Biochemist: The target is a putative pterin-4-alpha-carbinolamine dehydratase from Neisseriaceae.

Target sequence: MKLTELECRAGAPRLGAVELDDLLDALPEWALDGDAITREYRFADYYRTIAFVNALAWIAHQADHHPDLSVHYNRVVVRFGTHDAGGVTLNDLICAARCDALLEHAA

Starting nanobody sequence: QVQLQESGGGLVQAGGSLRLSCAASGNIRHFKVMGWYRQAPGKEREFVAAILSSGVEYYADSVKGRFTISRDNAKNTVYLQMNSLKPEDTAVYYCASLDGKYWGQGTQVTVSS

This is the structural model for those sequences.
Amino acid sequence: MKLTELECRAGAPRLGAVELDDLLDALPEWALDGDAITREYRFADYYRTIAFVNALAWIAHQADHHPDLSVHYNRVVVRFGTHDAGGVTLNDLICAARCDALLEHAA
Amino acid sequence: QVQLQESGGGLVQAGGSLRLSCAASGNIRHFKVMGWYRQAPGKEREFVAAILSSGVEYYADSVKGRFTISRDNAKNTVYLQMNSLKPEDTAVYYCASLDGKYWGQGTQVTVSS
């Protein structure tokens, strides 16, 4: 099963610990950090870093689900969490998987 | 090594029911997430349902309320109960593991009007 094939939904509930652990196996580069998941992406230069951020913004816009970003010269830290659910939801995982999929196309 | 074997497909009239089975074998220590996909002629594979080791179920909108996924962890078997079948459900149904590494050969489901 690929998480990118699931649909984000308004009002998604907070994932339980066992459910989250099961699904995080599909996101080996992401880490649980409190009530969110986070990943650092690294690139060769600022142009590629910003290009990734722009592609990510499109994913977030289409999903109506937006991460926190820390954008640097050659890296971006992406943090997905769901404030009104008080933790990680399926929407966070789906969006994280969609961000990872951008790397497959960027080669 | 993991092998997945689907069974239970066939021809059924609209409104009928079928139950698909997926027997997993080999050295799988973790059947954390298993699921069903389907592919109709000329279309891409689409997600149907998934079940976690915890028993939590996920469904595509097109099958929600009509299909039920379940698992028997003792037998390493996943089931898909398909009720109220429609001609649009006609496809080859595939069982798959979480990472997409292991796929069954597929079982044909044909729903006649």
């Amino acid at each position: 099963m690929k998480l990118t094939e699931l649909e984000c939904r308004a009002g998604a509930p907070r994932l339980g610990a066992v459910e989250l652990d099961d699904l995080l196996d599909a996101l080996p580069e992401w880490a649980l950090d409190g009530d969110a998941i986070t990943r650092e992406y690294r690139f060769a230069d600022y142009y590629r870093t910003i290009a990734f951020v722009n592609a990510l913004a499109w994913i977030a816009h289409q999903a109506d689900h937006h991460p926190d970003l820390s954008v640097h010269y050659n890296r971006v830290v992406v943090r997905f969490g769901t404030h009104d659910a008080g933790g990680v939801t399926l929407n966070d995982l789906i969006c994280a998987a969609r961000c990872d999929a951008l790397l497959e196309h960027a080669a | 090594q993991v092998q997945l074997q689907e069974s239970g497909g066939g021809l059924v009239q609209a409104g009928g029911s079928l139950r698909l089975s997926c027997a997993a074998s080999g050295n799988i220590r973790h059947f954390k997430v298993m699921g069903w996909y389907r592919q109709a002629p000329g279309k891409e594979r689409e997600f149907v349902a998934a079940i976690l080791s915890s028993g939590v179920e996920y469904y595509a909108d097109s099958v929600k309320g009509r299909f039920t996924i379940s698992r028997d962890n003792a037998k390493n078997t996943v089931y898909l109960q398909m009720n109220s079948l429609k001609p649009e459900d006609t496809a080859v149904y595939y069982c798959a593991s979480l990472d997409g590494k292991y796929w069954g050969q597929g079982t044909q489901v044909t729903v006649s009007s």

Structural biologist: Every structure here, and every gain, loss or lack of change, is a computed estimate rather than a measurement.

Biochemist: How does the nanobody mutant Lys32Arg/Val56Ile/Asp99Gly compare with the start?

Structural biologist: It is superior by the score and becomes the running best. The start has no reliable pose, but now Arg32 in CDR1 lies against target Glu19, Asp22 and Leu23, forming a salt bridge with Asp22. Ile56 in CDR2 rests on target Arg9 and Pro13, and Gly99 in CDR3 shares a backbone hydrogen bond with target Met1. The mutations arrive together, so none gets individual credit.

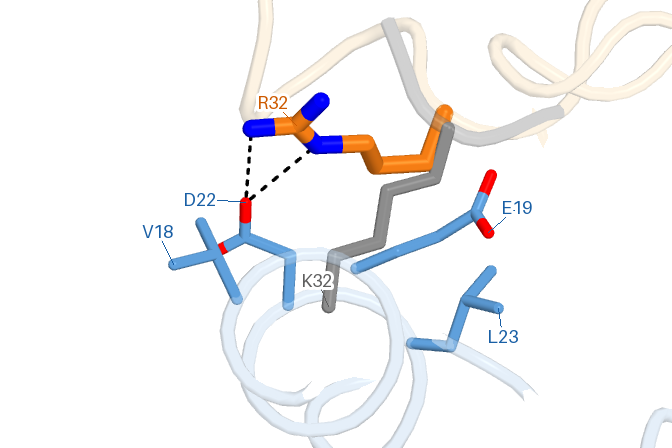
Lys32Arg, with the old binder laid onto the new pose: old side chain gray, new one orange, and target Val18, Glu19, Asp22 and Leu23 blue. These views use one predicted model apiece and draw its polar contacts as dashes; a bond that most other predictions lack is treated as absent in the text.

Biochemist: What does Arg32Leu/Ser53Ala/Ser54Lys do on that background?

Structural biologist: It is predicted to be damaging. Leucine cannot keep the salt bridge to target Asp22, and both CDR2 serines that hydrogen-bond to target Glu19 are replaced. No dependable pose emerges, plausibly because this acidic patch loses several partners at once.

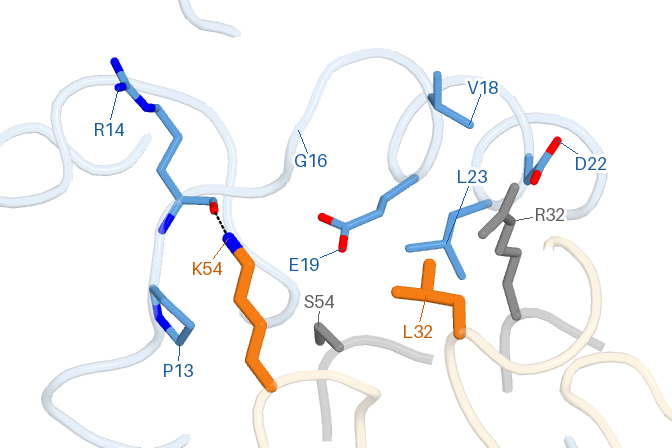
Arg32Leu and Ser54Lys, with target residues including Pro13, Glu19, Asp22 and Leu23.

Biochemist: And Ser53Thr alone?

Structural biologist: That is predicted to be tolerated, leaving the running best unchanged. Threonine also carries a hydroxyl and keeps the hydrogen bond to target Glu19. Binder Arg32 stops packing against that glutamate, at no evident cost.

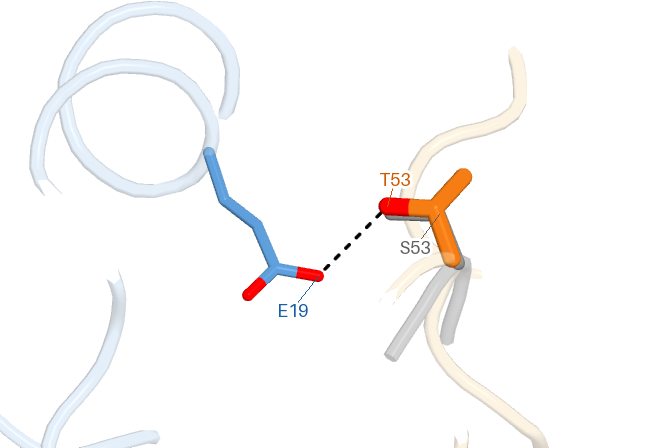
Ser53Thr beside target Glu19.

Biochemist: What about Ser97Asp in CDR3?

Structural biologist: The mutant is inferior by the score. Ser97 makes a backbone-to-backbone hydrogen bond with target Met1, whereas the mutant cannot be placed reliably. Aspartate has the same backbone groups, so that contact alone does not explain the loss.

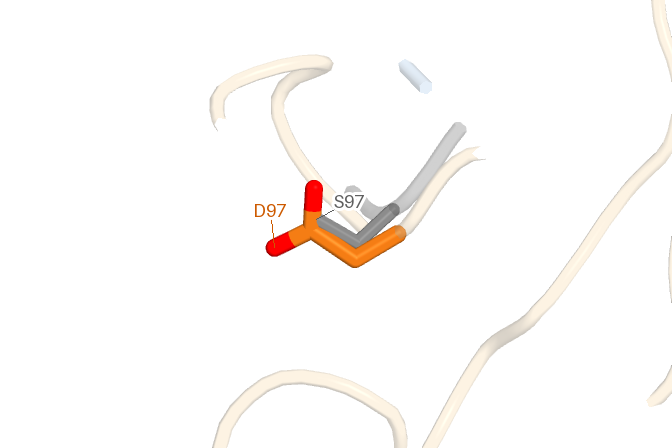
Ser97Asp, with no target residue near enough to draw.

Biochemist: How does Glu57Asp in CDR2 fare?

Structural biologist: It is about level by the score and is not kept. Glu57 only grazes target Arg9, while the shorter aspartate makes a salt bridge and a backbone hydrogen bond with it. Binder Val33 also settles against target Met1. Extra modelled contacts need not make a design better.

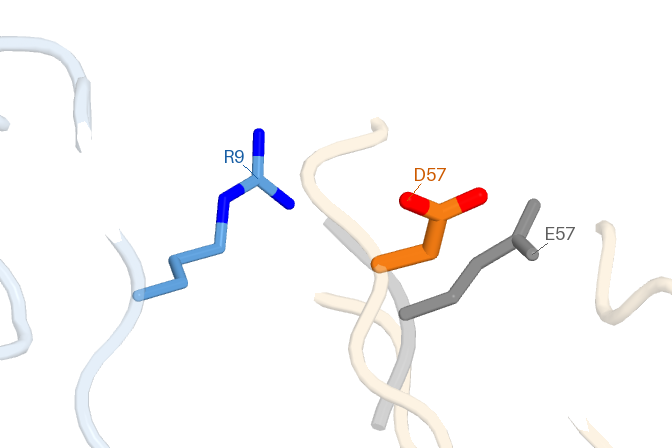
Glu57Asp beside target Arg9.

Biochemist: What happens with Leu52Phe in the same loop?

Structural biologist: The prediction is that it is severely damaging. Leu52 makes a hydrophobic contact with target Leu90, and with phenylalanine no convincing complex appears. The larger, rigid ring may not fit the space.

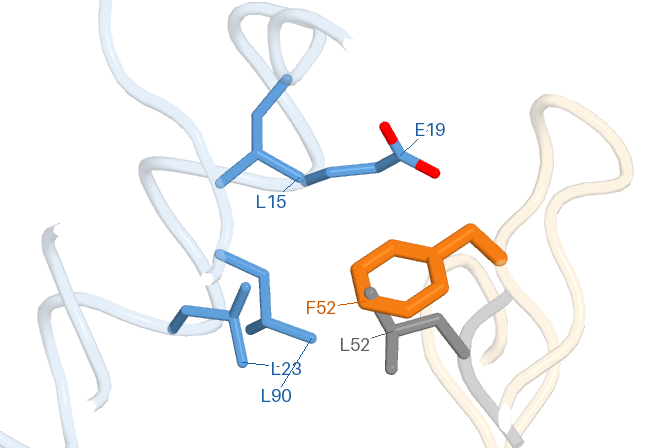
Leu52Phe among target Leu15, Glu19, Leu23 and Leu90.

Biochemist: And Gly35Ile in CDR1?

Structural biologist: By the score, it is far inferior. Gly35 just brushes target Met1, and the mutant has no settled pose. A branched side chain here could crowd the methionine or disturb the nanobody's own packing.

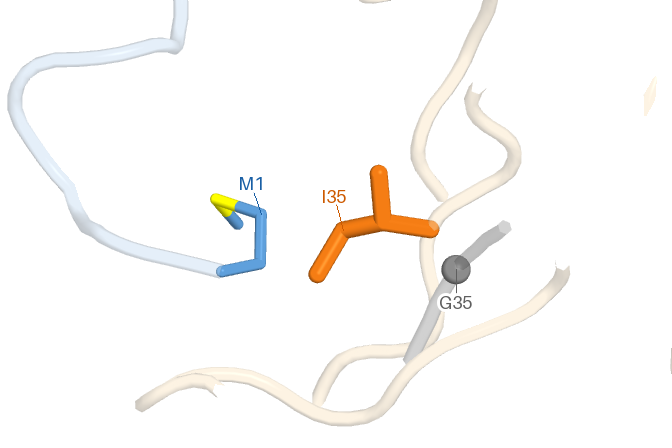
Gly35Ile beside target Met1.

Biochemist: What of the combination Gly35Ile/Ser54Lys/Ile56Tyr?

Structural biologist: It too is predicted to be severely damaging. Besides filling position 35, it replaces Ser54, which hydrogen-bonds to target Glu19, and Ile56, which sits on target Arg9 and Pro13. The pose becomes uncertain, but Gly35Ile does that alone, so we learn little about the other mutations.

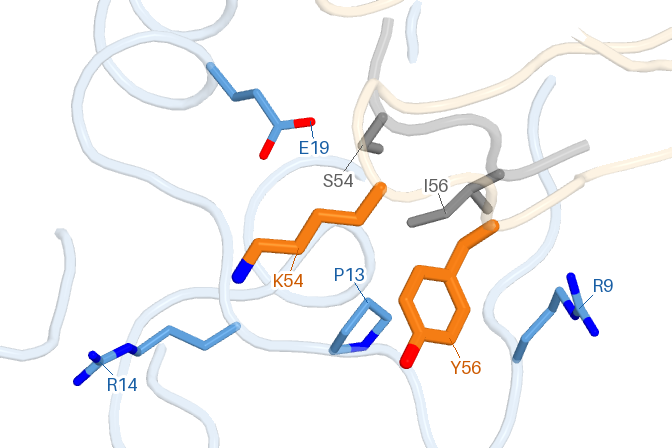
Ile56Tyr and Ser54Lys, with target Arg9, Pro13, Arg14 and Glu19.

Biochemist: Where does Arg32Tyr/Leu52Arg/Ile56Leu come out?

Structural biologist: Far inferior to the running best by the score. Tyrosine lacks the charge that pairs with target Asp22, arginine brings a charge to the contact with target Leu90, and leucine alters the branching next to target Pro13. With no trustworthy pose, their effects cannot be separated.

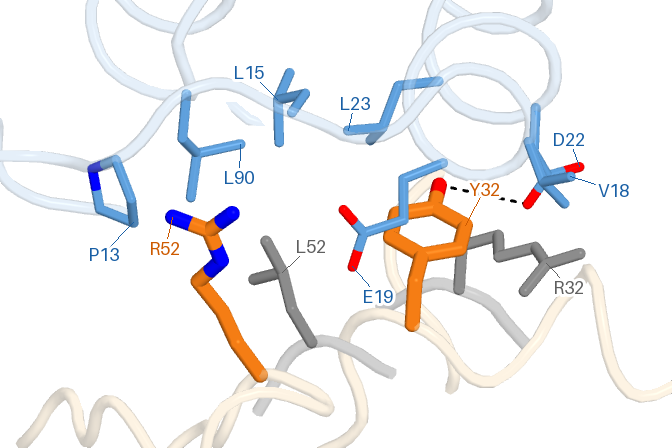
Arg32Tyr and Leu52Arg, with target residues including Glu19, Asp22, Leu23 and Leu90.

Biochemist: And Leu52Lys by itself?

Structural biologist: This mutation is predicted to be highly damaging. The leucine touching target Leu90 gives way to a charged side chain, and the binder's placement becomes unclear. Together with phenylalanine, this suggests that the site needs both nonpolar character and something like leucine's shape.

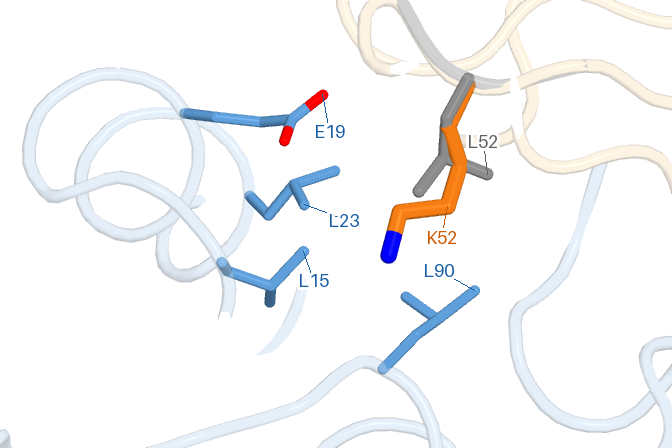
Leu52Lys laid onto the earlier design's pose, with target Leu15, Glu19, Leu23 and Leu90.

Biochemist: What does Arg29His/Arg32Asn/Ile56Gln give?

Structural biologist: A design that is inferior by the score. In CDR1, Arg29's salt bridge to target Asp25 gives way to a glancing histidine contact with target Val18. Asn32 keeps only target Glu19, losing Leu23 and the Asp22 bridge, and Gln56 keeps target Pro13 but not Arg9. Binder Val33 and Leu98 pick up target Leu23, while Leu98 leaves target Lys2. The missing salt bridges are a likely cause, though not an isolated one.

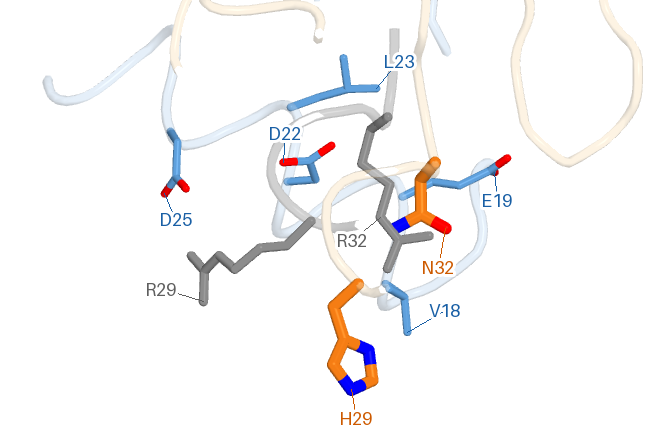
Arg32Asn and Arg29His, with target Val18, Glu19, Asp22, Leu23 and Asp25.

Biochemist: How about Leu98His in CDR3?

Structural biologist: It is predicted to be advantageous and is carried forward. Leucine lies against target Met1, Lys2 and Leu3; histidine instead meets target Leu23 and hydrogen-bonds to the backbone of Asp22. A ring that can both pack and hydrogen-bond may suit this helix. In the binder framework, Tyr37 gains a hydrogen bond to the target Lys2 backbone and Phe47 reaches target Met1, although binder Ser54 loses its backbone bond to target Glu19.

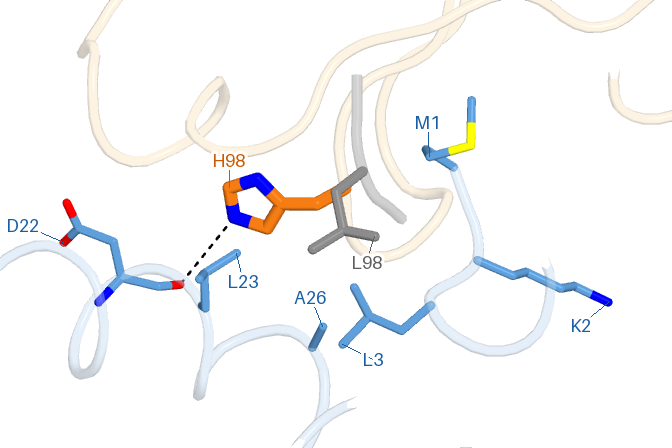
Leu98His with target Met1, Lys2, Leu3, Asp22, Leu23 and Ala26.

Biochemist: What follows from adding Arg29Lys/Arg32Pro/Ala96Leu?

Structural biologist: The result is far inferior by the score. In the running best, Arg29 bridges to target Asp22 and Asp25, Arg32 to Asp22, and Ala96 in CDR3 touches target Met1. The mutant has no credible pose. Lysine keeps its charge, but proline removes one and restricts the loop, and leucine may crowd the methionine; any of the three could contribute.

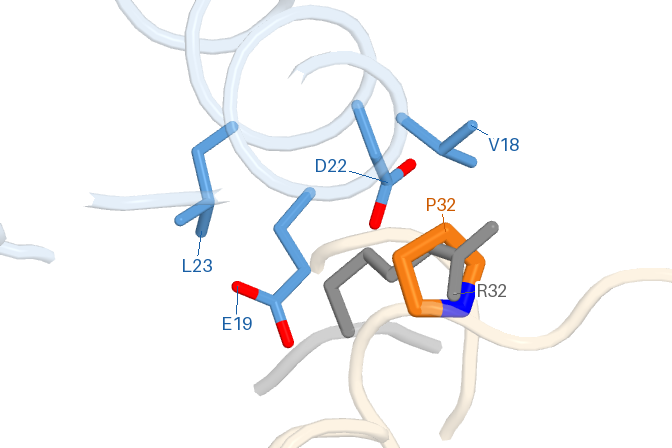
Arg32Pro with target Val18, Glu19, Asp22 and Leu23.

Biochemist: And Ser54Asn?

Structural biologist: It is predicted to be strongly damaging. Ser54 now makes only faint contact with target Glu19, yet asparagine leaves the complex without a reliable arrangement. The contacts do not explain so large an effect; perhaps this turn of CDR2 needs a small residue.

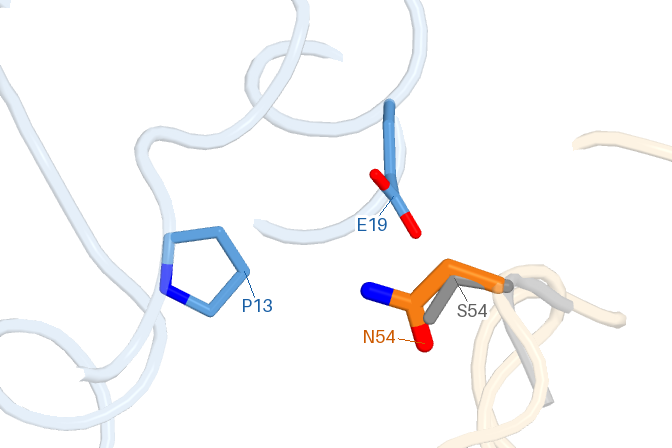
Ser54Asn laid onto the earlier design's pose, with target Pro13 and Glu19.

Biochemist: What is the effect of Val33Leu in CDR1?

Structural biologist: The mutant is far superior by the score and becomes the running best. Valine only skims target Met1, Leu3, Leu6 and Leu23. Leucine, one carbon larger, packs against Met1 and Leu6, and binder Leu52 gains contact with target Leu23. The extra reach probably fills a hydrophobic gap.

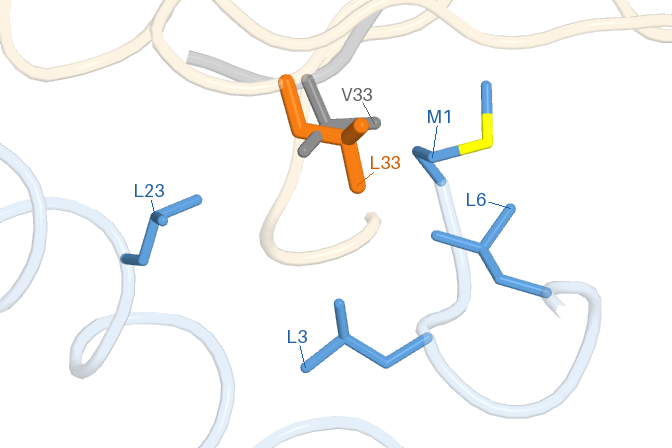
Val33Leu among target Met1, Leu3, Leu6 and Leu23.

Biochemist: How does Arg32Lys/Tyr58Asn/Ser97Pro compare with that?

Structural biologist: It is predicted to be damaging. Lys32 keeps the salt bridge to target Asp22 but not the packing on Glu19 and Leu23. In CDR2, Tyr58 covers target Leu6, Arg9 and Leu90; asparagine retains only Leu90 and adds a hydrogen bond to the target Glu7 backbone. Pro97 preserves the backbone bond to target Met1. Elsewhere, binder Arg29 and Ile56 lose target Asp22 and Arg9, respectively, while binder Phe47 reaches target Glu7 and binder Ser54 regains hydrogen bonds to target Glu19. The lost contacts may outweigh these gains.

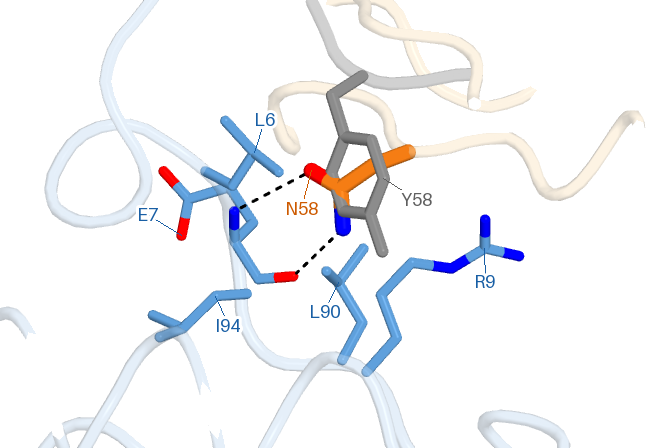
Tyr58Asn with target Leu6, Glu7, Arg9, Leu90 and Ile94.

Biochemist: What about Arg29Asn/Leu52Asn/Ser54Lys?

Structural biologist: That mutant is far inferior by the score. It removes the charge that bridges to target Asp22 and Asp25, puts a polar group where Leu52 meets target Leu23, and enlarges the residue beside target Glu19. No reliable pose remains, and no single mutation can be blamed.

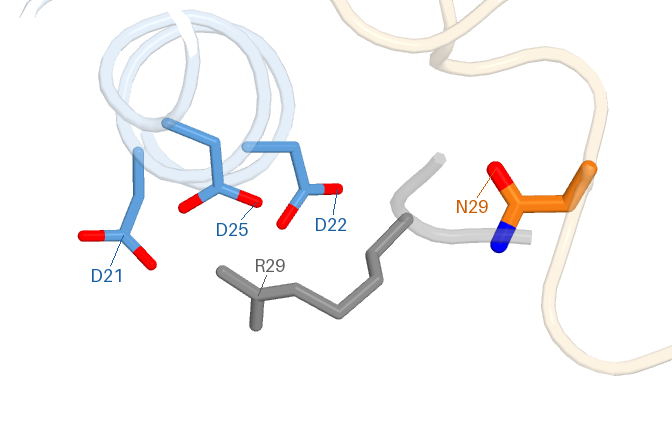
Arg29Asn laid onto the earlier design's pose, with target Asp21, Asp22 and Asp25.

Biochemist: And Gly99Ala in CDR3?

Structural biologist: Alanine is predicted to be tolerated, but is not kept. By now Gly99 only brushes target Met1 and Ala26, and alanine makes no persistent contact, so there seems to be little at stake in this exchange.

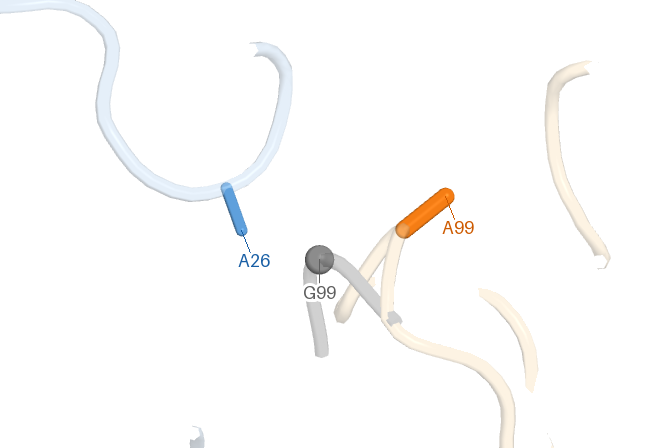
Gly99Ala beside target Ala26.

Biochemist: Which design is best overall?

Structural biologist: It carries Lys32Arg/Val33Leu/Val56Ile/Leu98His/Asp99Gly, is far superior to the start by the score, and has a confidently predicted interface.

Final sequence: QVQLQESGGGLVQAGGSLRLSCAASGNIRHFRLMGWYRQAPGKEREFVAAILSSGIEYYADSVKGRFTISRDNAKNTVYLQMNSLKPEDTAVYYCASHGGKYWGQGTQVTVSS

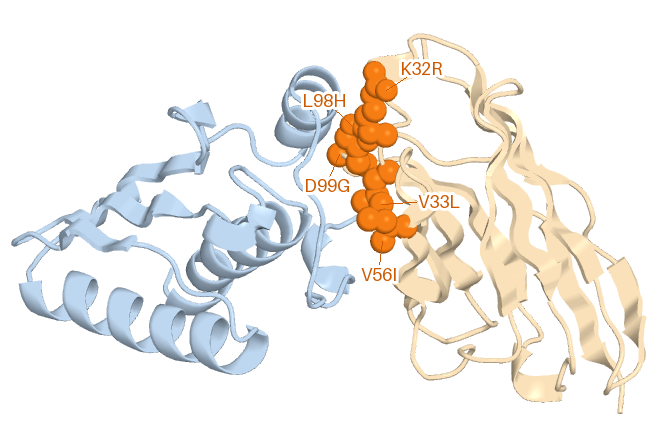
The final complex, with the target pale blue, the binder pale orange and side chains that differ from the start as orange spheres.

Biochemist: What does this target want from a binder?

Structural biologist: The predictions favor arginines at binder positions 29 and 32 facing the acidic helix that carries target Asp22 and Asp25, a hydroxyl at 53 for target Glu19, and histidine at 98 for that helix's backbone. They favor leucines at 33 and 52 against target Met1, Leu6 and Leu23, with binder Ile56 and Tyr58 covering the surface around target Arg9. Binder Tyr37, Phe47, Ala50 and Ala96 surround target Met1, which also bonds to the backbone of binder Ser97.

They argue against phenylalanine or a positive charge at binder position 52, bulk at 35, larger replacements for Ser54 and aspartate at 97. Removing the CDR1 arginines also looks unfavorable, although that evidence comes only from combined mutations.